# Antibody variants against a Providencia DUF551 protein

The target is a DUF551 domain-containing protein from Providencia: MSDISWIKTGDKLPEDGQWCVVDVDSVILDVACYDDNLHCWQGDSFSYKHGDVKYWLALPELPEGIE

The starting Fv, with heavy (HC) and light (LC) chains each numbered sequentially: VH: EVQLVQSGAEVKKPGSSVKVSCKASGGSLDYKTVSWVRQAPGQGLEWMGVILPIFGLTNYAQKFQGRVTITADESTSTAYMELSSLRSEDTAVYYCARDLLRPPGQPYWGQGTLVTVSS VL: NFMLTQPHSVSESPGKTVTISCTRSSGDIGRDRVQWYQQRPGSAPTTVIYEGSKRPSGVPDRFSGSIDSSSNSASLTISGLKTEDEADYYCQSDGYSFFDRVFGGGTKLTVL

Co-folded model of the target and the binder:
């Protein structure tokens, strides 16, 4: 098992525009950004309430030129 | 061009384990996911599991939970799939497939590795 | 996870158009990425459609993909069929978690 350091939503929120792996109610994993204005997590097709995502991991941006 | 090159064919006895490798050309796996998919003779594609190497995060299909271990070595851009307690019904071609994290992009497939389990 | 159901086989004459369906058993198919793979005998699968309707470089524009939310299905359409299109075709969706992968059972396309 790798040493994954999930970030608790209650401890810290990602910067606006940051894509994250999100742990939704410990049931599913999804990819979403946090929307500071709406106080929710916005994925491509779903949104989740602030409290539905307890843990997240910041996804890095792809370096330019990586395919 | 993206290429995934897998290790060679293997013949195994029931009860043993096999570890198949999948080496990606063209850069690090840190920004990618790698799935393992098998295909028994005359059958369809069966997803076994996935790794997100940047976090070491894995998920396995329920059928293989407890028997499969998927790992990655970022320094060599290589993913591995190990299947233990082999049975004759595990005879199949094993494929690796690679996606980007975001934006997703098209998946790329390895050439496949035949694993034959026989007494 | 859910299931993806494809017809076992389809056939059509050269020059004609065929559509292969992929129906999702639960949850909205339009909310997840859908890929289509072509597999010729003895070969690894290759991607012909990704993200519902996008074609990789080198895939002819006679291959197209679509999503129909009302029937909860994805479709691969191949127009101007050529004998070289004879292959097995698989649809694949993201699962409930974003990196799970769900495969359809595959469809054998025969070009008569």
């Amino acid at each position: 098992m790798s040493d994954i350091s999930w970030i608790k939503t209650g401890d810290k929120l990602p910067e606006d525009g940051q894509w994250c792996v999100v742990d939704v109610d410990s049931v599913i994993l999804d990819v979403a950004c946090y929307d500071d204005n709406l106080h929710c997590w916005q994925g491509d097709s779903f949104s989740y309430k602030h409290g539905d995502v307890k843990y997240w991991l910041a996804l890095p941006e792809l370096p330019e030129g990586i395919e | 061009e993206v290429q995934l090159v897998q290790s060679g064919a293997e013949v195994k006895k029931p009860g043993s384990s096999v570890k198949v490798s999948c080496k990606a050309s063209g850069g690090s796996l840190d920004y990618k996911t790698v799935s393992w998919v098998r295909q028994a003779p005359g059958q369809g594609l069966e997803w076994m599991g996935v790794i997100l190497p940047i976090f070491g995060l894995t998920n396995y299909a329920q059928k293989f939970q407890g028997r499969v271990t998927i790992t990655a070595d970022e320094s060599t851009s290589t993913a591995y799939m190990e299947l233990s307690s082999l049975r004759s019904e595990d005879t199949a071609v094993y494929y690796c497939a690679r996606d980007l994290l975001r934006p997703p992009g098209q998946p790329y497939w390895g050439q496949g590795t035949l694993v034959t389990v026989s007494s | 996870n859910f299931m993806l159901t494809q017809p076992h086989s389809v056939s059509e004459s050269p020059g004609k158009t065929v559509t292969i369906s992929c129906t999702r058993s639960s949850g909205d198919i339009g909310r997840d990425r859908v890929q289509w793979y072509q597999q010729r005998p003895g070969s690894a699968p290759t991607t012909v459609i990704y993200e519902g309707s996008k074609r990789p470089s080198g895939v002819p524009d006679r291959f197209s993909g679509s999503i129909d939310s009302s029937s909860n299905s994805a479709s691969l359409t191949i127009s101007g069929l050529k004998t070289e299109d004879e292959a097995d075709y698989y649809c694949q969706s993201d699962g409930y978690s974003f990196f799970d992968r769900v495969f359809g059972g595959g469809t054998k396309l025969t070009v008569l």

All structures and binding effects here are computed rather than measured.

## Trial 1: HC P103I

If the starting design is edited by HC P103I, it is predicted to bind less strongly. The CDR-H3 proline only grazes target L62, and the variant cannot be placed reliably. Proline's rigid ring may help shape the loop. The start remains the current lead.

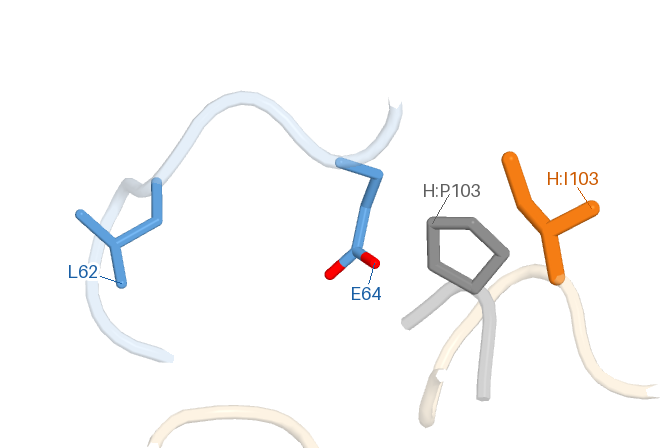
HC P103I near target L62 and E64, with the old side chain gray, the new one orange and target residues blue. The close-ups each come from a single predicted structure, whose polar contacts are dashed; the discussion ignores those that don't recur across predictions.

## Trial 2: HC L101V/LC F99L

For predicted binding, HC L101V/LC F99L is highly beneficial. In CDR-H3, valine keeps leucine's contact with target L59, while neighboring HC L100 gains target I66. In CDR-L3, leucine only brushes target L29, where phenylalanine packed. Smaller side chains may let the loops settle better, though neither swap is isolated. Both carry forward.

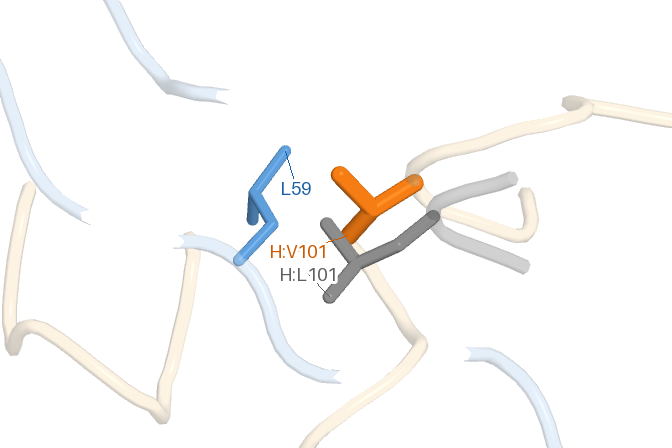
HC L101V beside target L59.

## Trial 3: LC F98S

LC F98S is a predicted improvement. Phenylalanine lies against target V21, L29, D30 and V31, whereas serine hydrogen-bonds to target D30. LC R31 loses its salt bridge to that aspartate, but LC R33 gains one to target D44. A small hydroxyl plausibly suits this acidic spot better than a nonpolar ring. The swap joins the current lead.

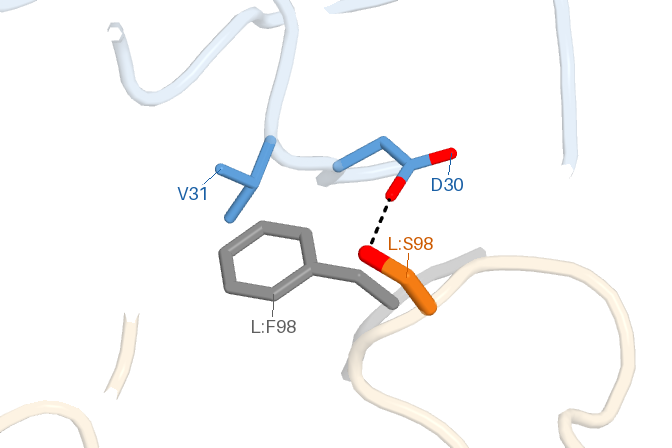
LC F98S near target D30 and V31, with the old binder laid onto the new pose.

## Trial 4: HC K32Y/LC Y96S

With HC K32Y/LC Y96S, the binder is expected to bind more strongly. The CDR-H1 lysine has no lasting contact, while tyrosine hydrogen-bonds to the backbone of target E67. LC position 96 skims target I28, F46 and Y48 either way. The new bond may outweigh the loss of the LC R33 salt bridge, but the swaps share the credit. Both are kept.

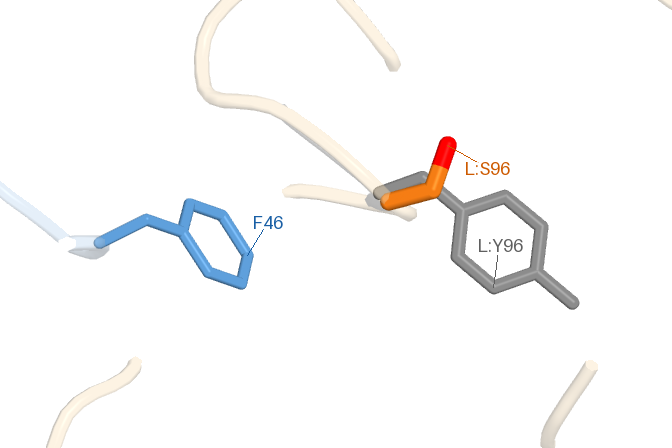
LC Y96S beside target F46.

## Trial 5: HC I54M

As far as modelled binding goes, HC I54M is neutral. Both side chains rest on target P60 from CDR-H2, suggesting that either nonpolar shape can cover the proline ring. The current lead keeps isoleucine.

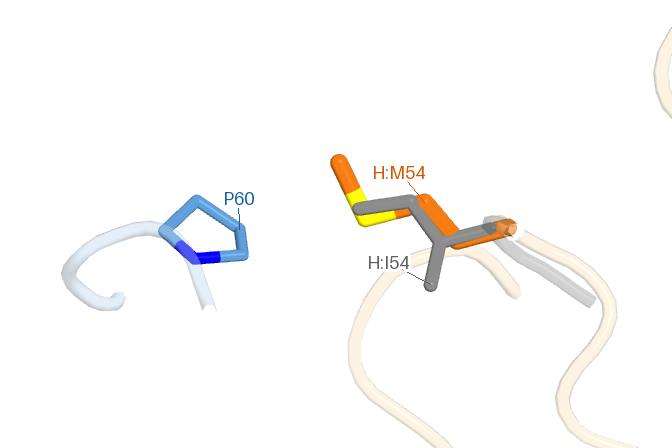
HC I54M beside target P60.

## Trial 6: HC F55I/LC L99Y

HC F55I/LC L99Y is predicted to be a major setback. In the current lead, HC F55 covers a hydrophobic patch of target I4, V21 and L57, and LC L99 meets target L29, D30 and V31. The variant has no dependable pose, so its contacts cannot explain the result. Neither swap is kept.

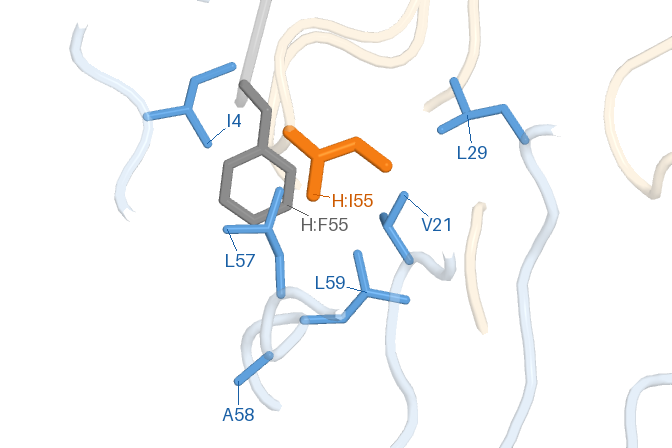
HC F55I laid onto the earlier design's pose, near target I4, V21, L57 and L59.

## Trial 7: HC Y32P

Edited by HC Y32P, the binder is predicted to bind far less strongly. Tyrosine's hydrogen bond to the target E67 backbone disappears, and CDR-H3 loses contacts with target V31 and L59. Proline has no hydrogen-bond donor and may also distort CDR-H1. Tyrosine stays.

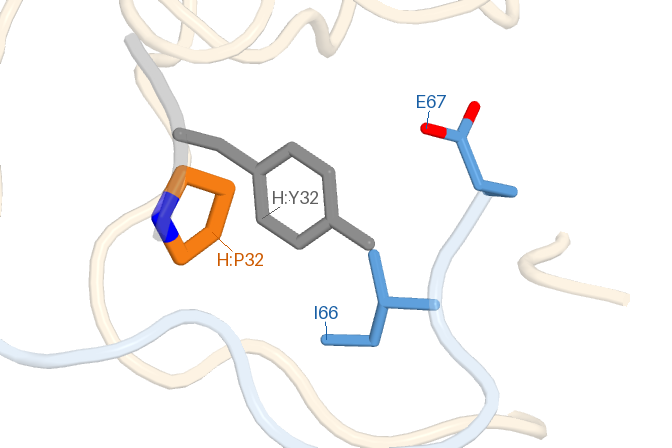
HC Y32P near target I66 and E67.

## Trial 8: LC S96D

For computed binding, LC S96D is neutral. Aspartate, like serine, only skirts target I28, F46 and Y48. This position is probably peripheral enough to leave a charge exposed to water. The current lead is unchanged.

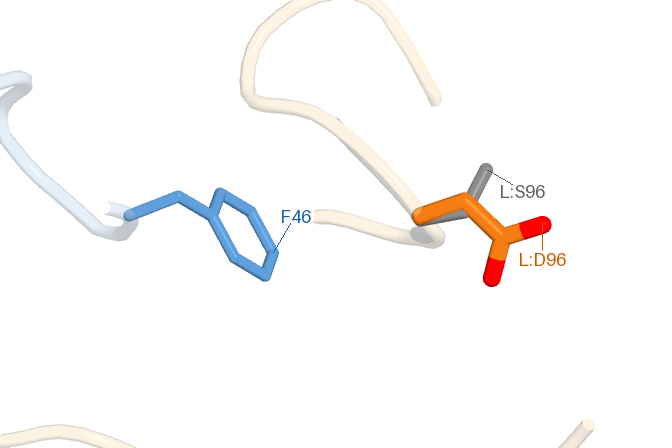
LC S96D beside target F46.

## Trial 9: HC L100G/R102Y

HC L100G/R102Y is expected to be a large setback. Glycine gives up leucine's contacts with target L62 and E67. Tyrosine keeps target W19 but trades arginine's contact with target V31 and salt bridge to D44 for target L59, L62 and the P60 backbone. Lost packing, lost charge pairing and a floppier loop could all contribute. The pair is dropped.

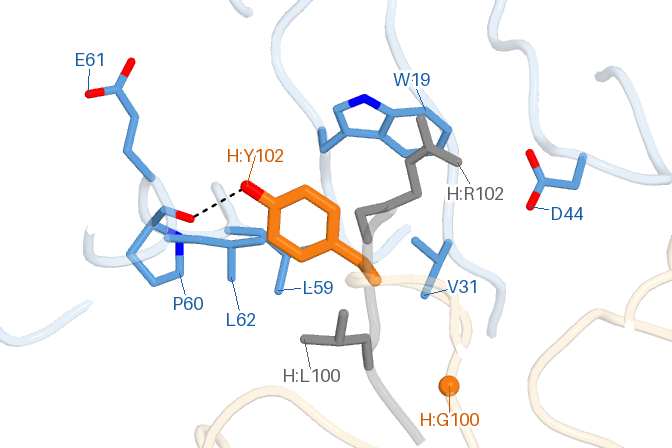
HC L100G/R102Y among target W19, V31, D44, L59, P60 and L62.

## Trial 10: HC L57I/L100R

With HC L57I/L100R, the binder is predicted to bind about as strongly. Isoleucine retains target W6 but loses target I4 and L29. Arginine preserves leucine's packing against target L62 and E67, probably through its long aliphatic stem, and adds a hydrogen bond to the target I66 backbone. Gains and losses may cancel. Neither swap carries forward.

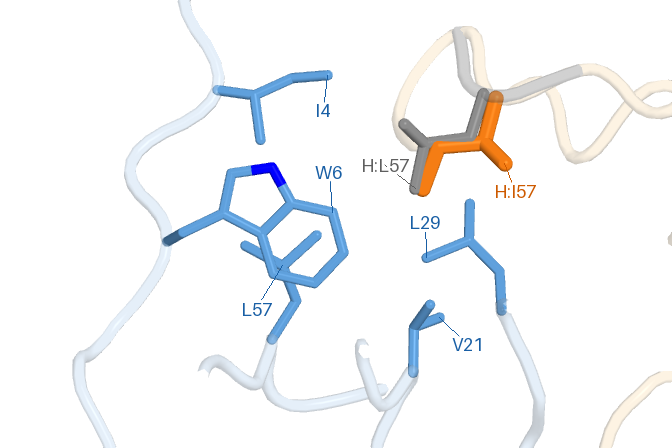
HC L57I near target I4, W6, V21, L29 and L57.

## Trial 11: HC L100R/LC S97Y

As far as predicted binding goes, HC L100R/LC S97Y is highly detrimental. Arginine makes the same contacts as in trial 10, so suspicion falls on tyrosine. Serine hydrogen-bonds to the backbone of target L29; tyrosine instead leans on target I28, and LC L99 loses target D30 and V31. The ring may keep CDR-L3 from fitting closely along this strand. The current lead stands.

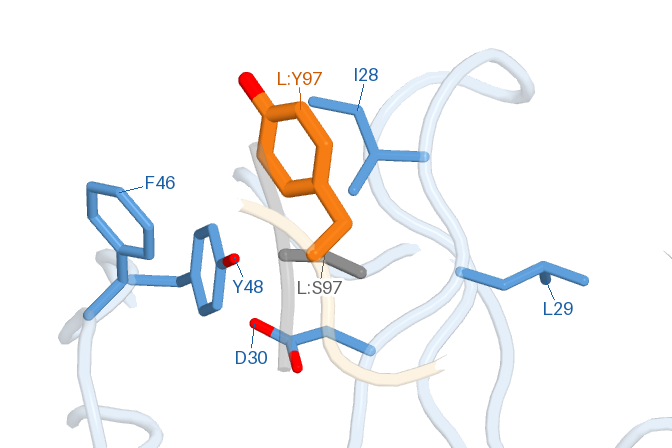
LC S97Y near target I28, L29, D30, F46 and Y48.

## Trial 12: HC Y32A/R102Y

HC Y32A/R102Y is a large predicted setback. Alanine loses the hydrogen bond to target E67, and tyrosine at HC position 102 again abandons target D44 for L59, P60 and L62. Two polar anchors go at once, so their costs cannot be separated. Both swaps are discarded.

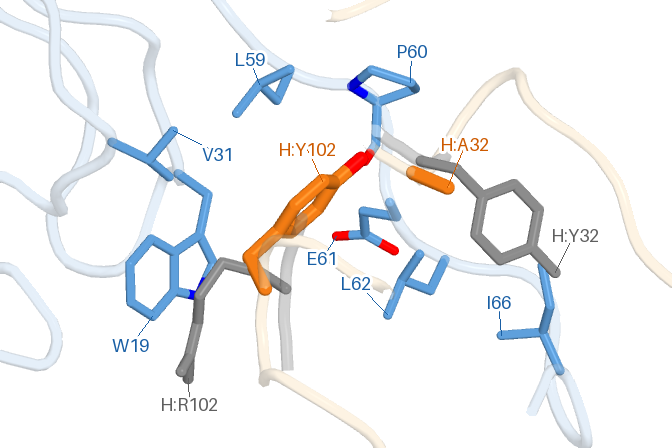
HC Y32A/R102Y among target W19, V31, L59, P60, L62 and I66.

## Trial 13: HC Y31I

If edited by HC Y31I, the binder is expected to bind about as strongly. Isoleucine keeps tyrosine's contacts with target P60, L62 and P63 and adds I66, although CDR-H3 loses contacts with target L62 and E67. This proline-rich stretch seems to accept nonpolar bulk without needing a ring. The current lead retains tyrosine.

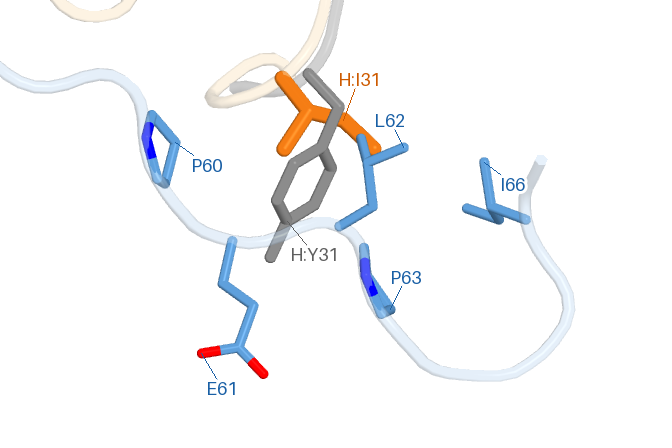
HC Y31I along target P60, E61, L62, P63 and I66.

## Trial 14: HC L100H

In terms of modelled binding, HC L100H is neutral. Histidine loses leucine's contact with target L62 but stays against target E67 and hydrogen-bonds to its backbone. Near the target's tail, a polar contact can apparently replace a nonpolar one. Leucine stays.

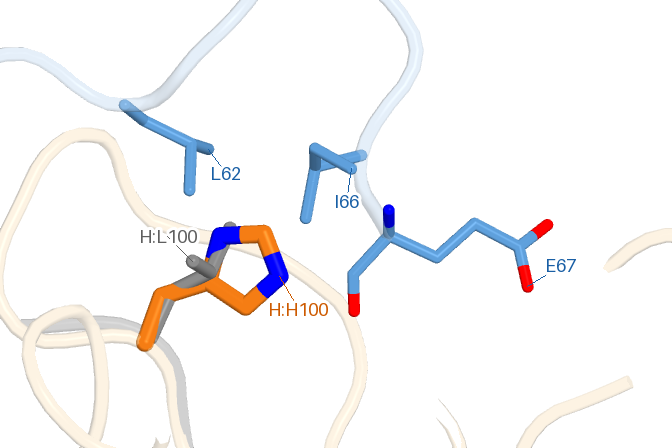
HC L100H near target L62, I66 and E67.

## Trial 15: HC Y31I/LC S98R

HC Y31I/LC S98R is computed to be a severe setback. Where serine hydrogen-bonds to target D30, arginine forms salt bridges with target D30 and D44. However, the binder shifts: HC position 31 loses target L62, and CDR-H3 loses contacts with target E67 and V31. Since HC Y31I alone is neutral, arginine is the likelier cause, perhaps gaining its charge pairs at the expense of the overall fit. Neither swap is kept.

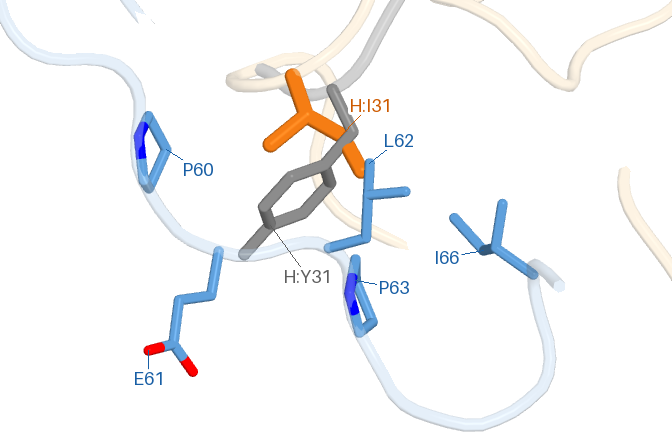
HC Y31I near target P60, E61, L62, P63 and I66.

## Trial 16: HC V101L/R102H

With HC V101L/R102H, predicted binding is about as strong. Leucine keeps target L59 but loses valine's contact with target V31. Histidine, like arginine, sits against target W19 and V31, and it replaces the salt bridge to target D44 with a hydrogen bond. That polar link, which tyrosine lacks here, may be enough. The current lead is unchanged.

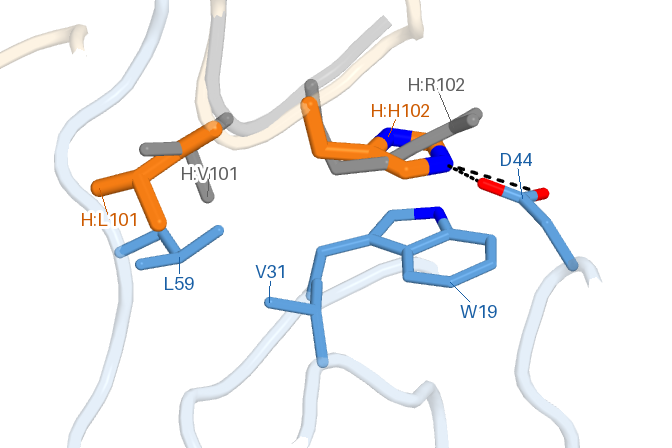
HC V101L/R102H among target W19, V31, D44 and L59.

## Trial 17: HC Y31R/L52V

For expected binding, HC Y31R/L52V is very detrimental. Arginine loses tyrosine's hold on target P60, L62 and P63, valine loses leucine's contact with target V21, and the binder moves. A charge may fit poorly on the first patch, and valine may be too short for the second. The pair is dropped.

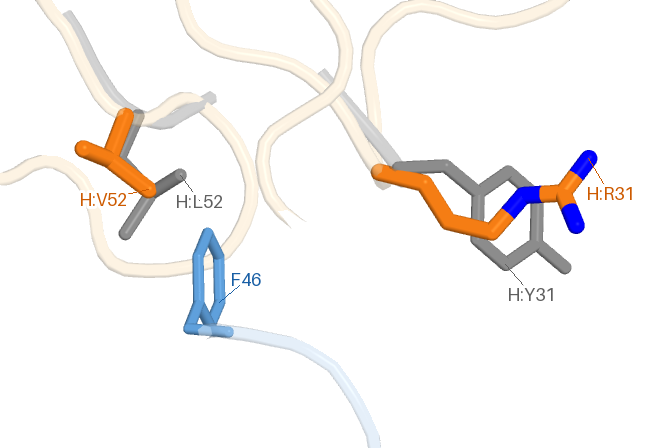
HC Y31R/L52V with target F46, the old binder laid onto the new pose.

## Trial 18: HC P103L/LC L99W

HC P103L/LC L99W is a major predicted setback. HC position 103 moves from target L62 to D44, placing a nonpolar side chain against a charge. Tryptophan keeps target L29 and V31 but exchanges D30 for V21. HC L100 and V101 each lose a contact too, suggesting that proline's removal, tryptophan's bulk or both disturb CDR-H3. Neither swap is kept.

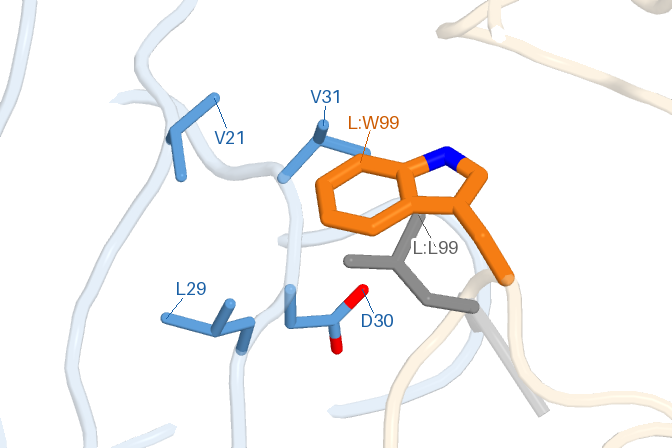
LC L99W near target V21, L29, D30 and V31.

## The best design and what the target wants

The best design carries HC K32Y/L101V and LC Y96S/F98S/F99L, and is predicted to bind far more strongly than the start.

Its sequence is: VH: EVQLVQSGAEVKKPGSSVKVSCKASGGSLDYYTVSWVRQAPGQGLEWMGVILPIFGLTNYAQKFQGRVTITADESTSTAYMELSSLRSEDTAVYYCARDLVRPPGQPYWGQGTLVTVSS VL: NFMLTQPHSVSESPGKTVTISCTRSSGDIGRDRVQWYQQRPGSAPTTVIYEGSKRPSGVPDRFSGSIDSSSNSASLTISGLKTEDEADYYCQSDGSSSLDRVFGGGTKLTVL

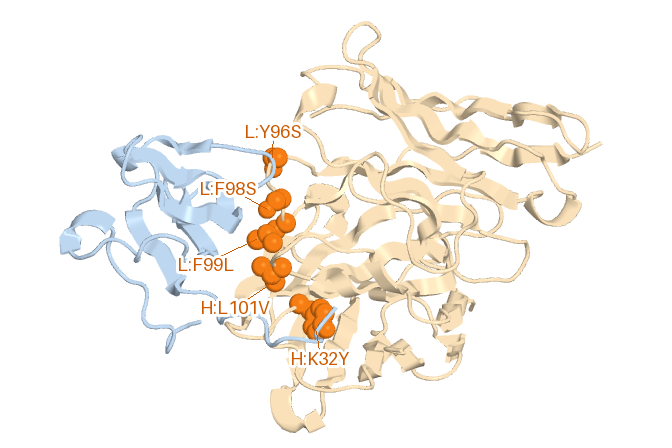
The final complex, with the target pale blue, the binder pale orange and side chains that differ from the start as orange spheres.

The predictions favor nonpolar cover for two target surfaces. HC L52, F55 and L57 meet the patch around target I4, W6 and V21, while HC Y31, I54, V101 and P103 follow target L59 to P63. Isoleucine also serves at HC position 31, as does methionine at HC position 54.

They also favor polar anchors: HC Y32 and R98 on the target E67 backbone, and arginine, or possibly histidine, at HC position 102 facing target D44. Along target L29 to V31, they prefer small hydrogen-bonding residues at LC positions 97 and 98, followed by leucine. There is more freedom at LC position 96 (serine or aspartate) and HC position 100 (leucine, histidine or probably arginine).

Single swaps argue against proline at HC position 32 and isoleucine in place of HC P103. Paired swaps warn, less conclusively, against large side chains at LC positions 97 to 99, shortening HC L52 or F55, and HC Y31R, Y32A, L100G and R102Y. Added salt bridges bring no predicted benefit when the rest of the interface slips out of place.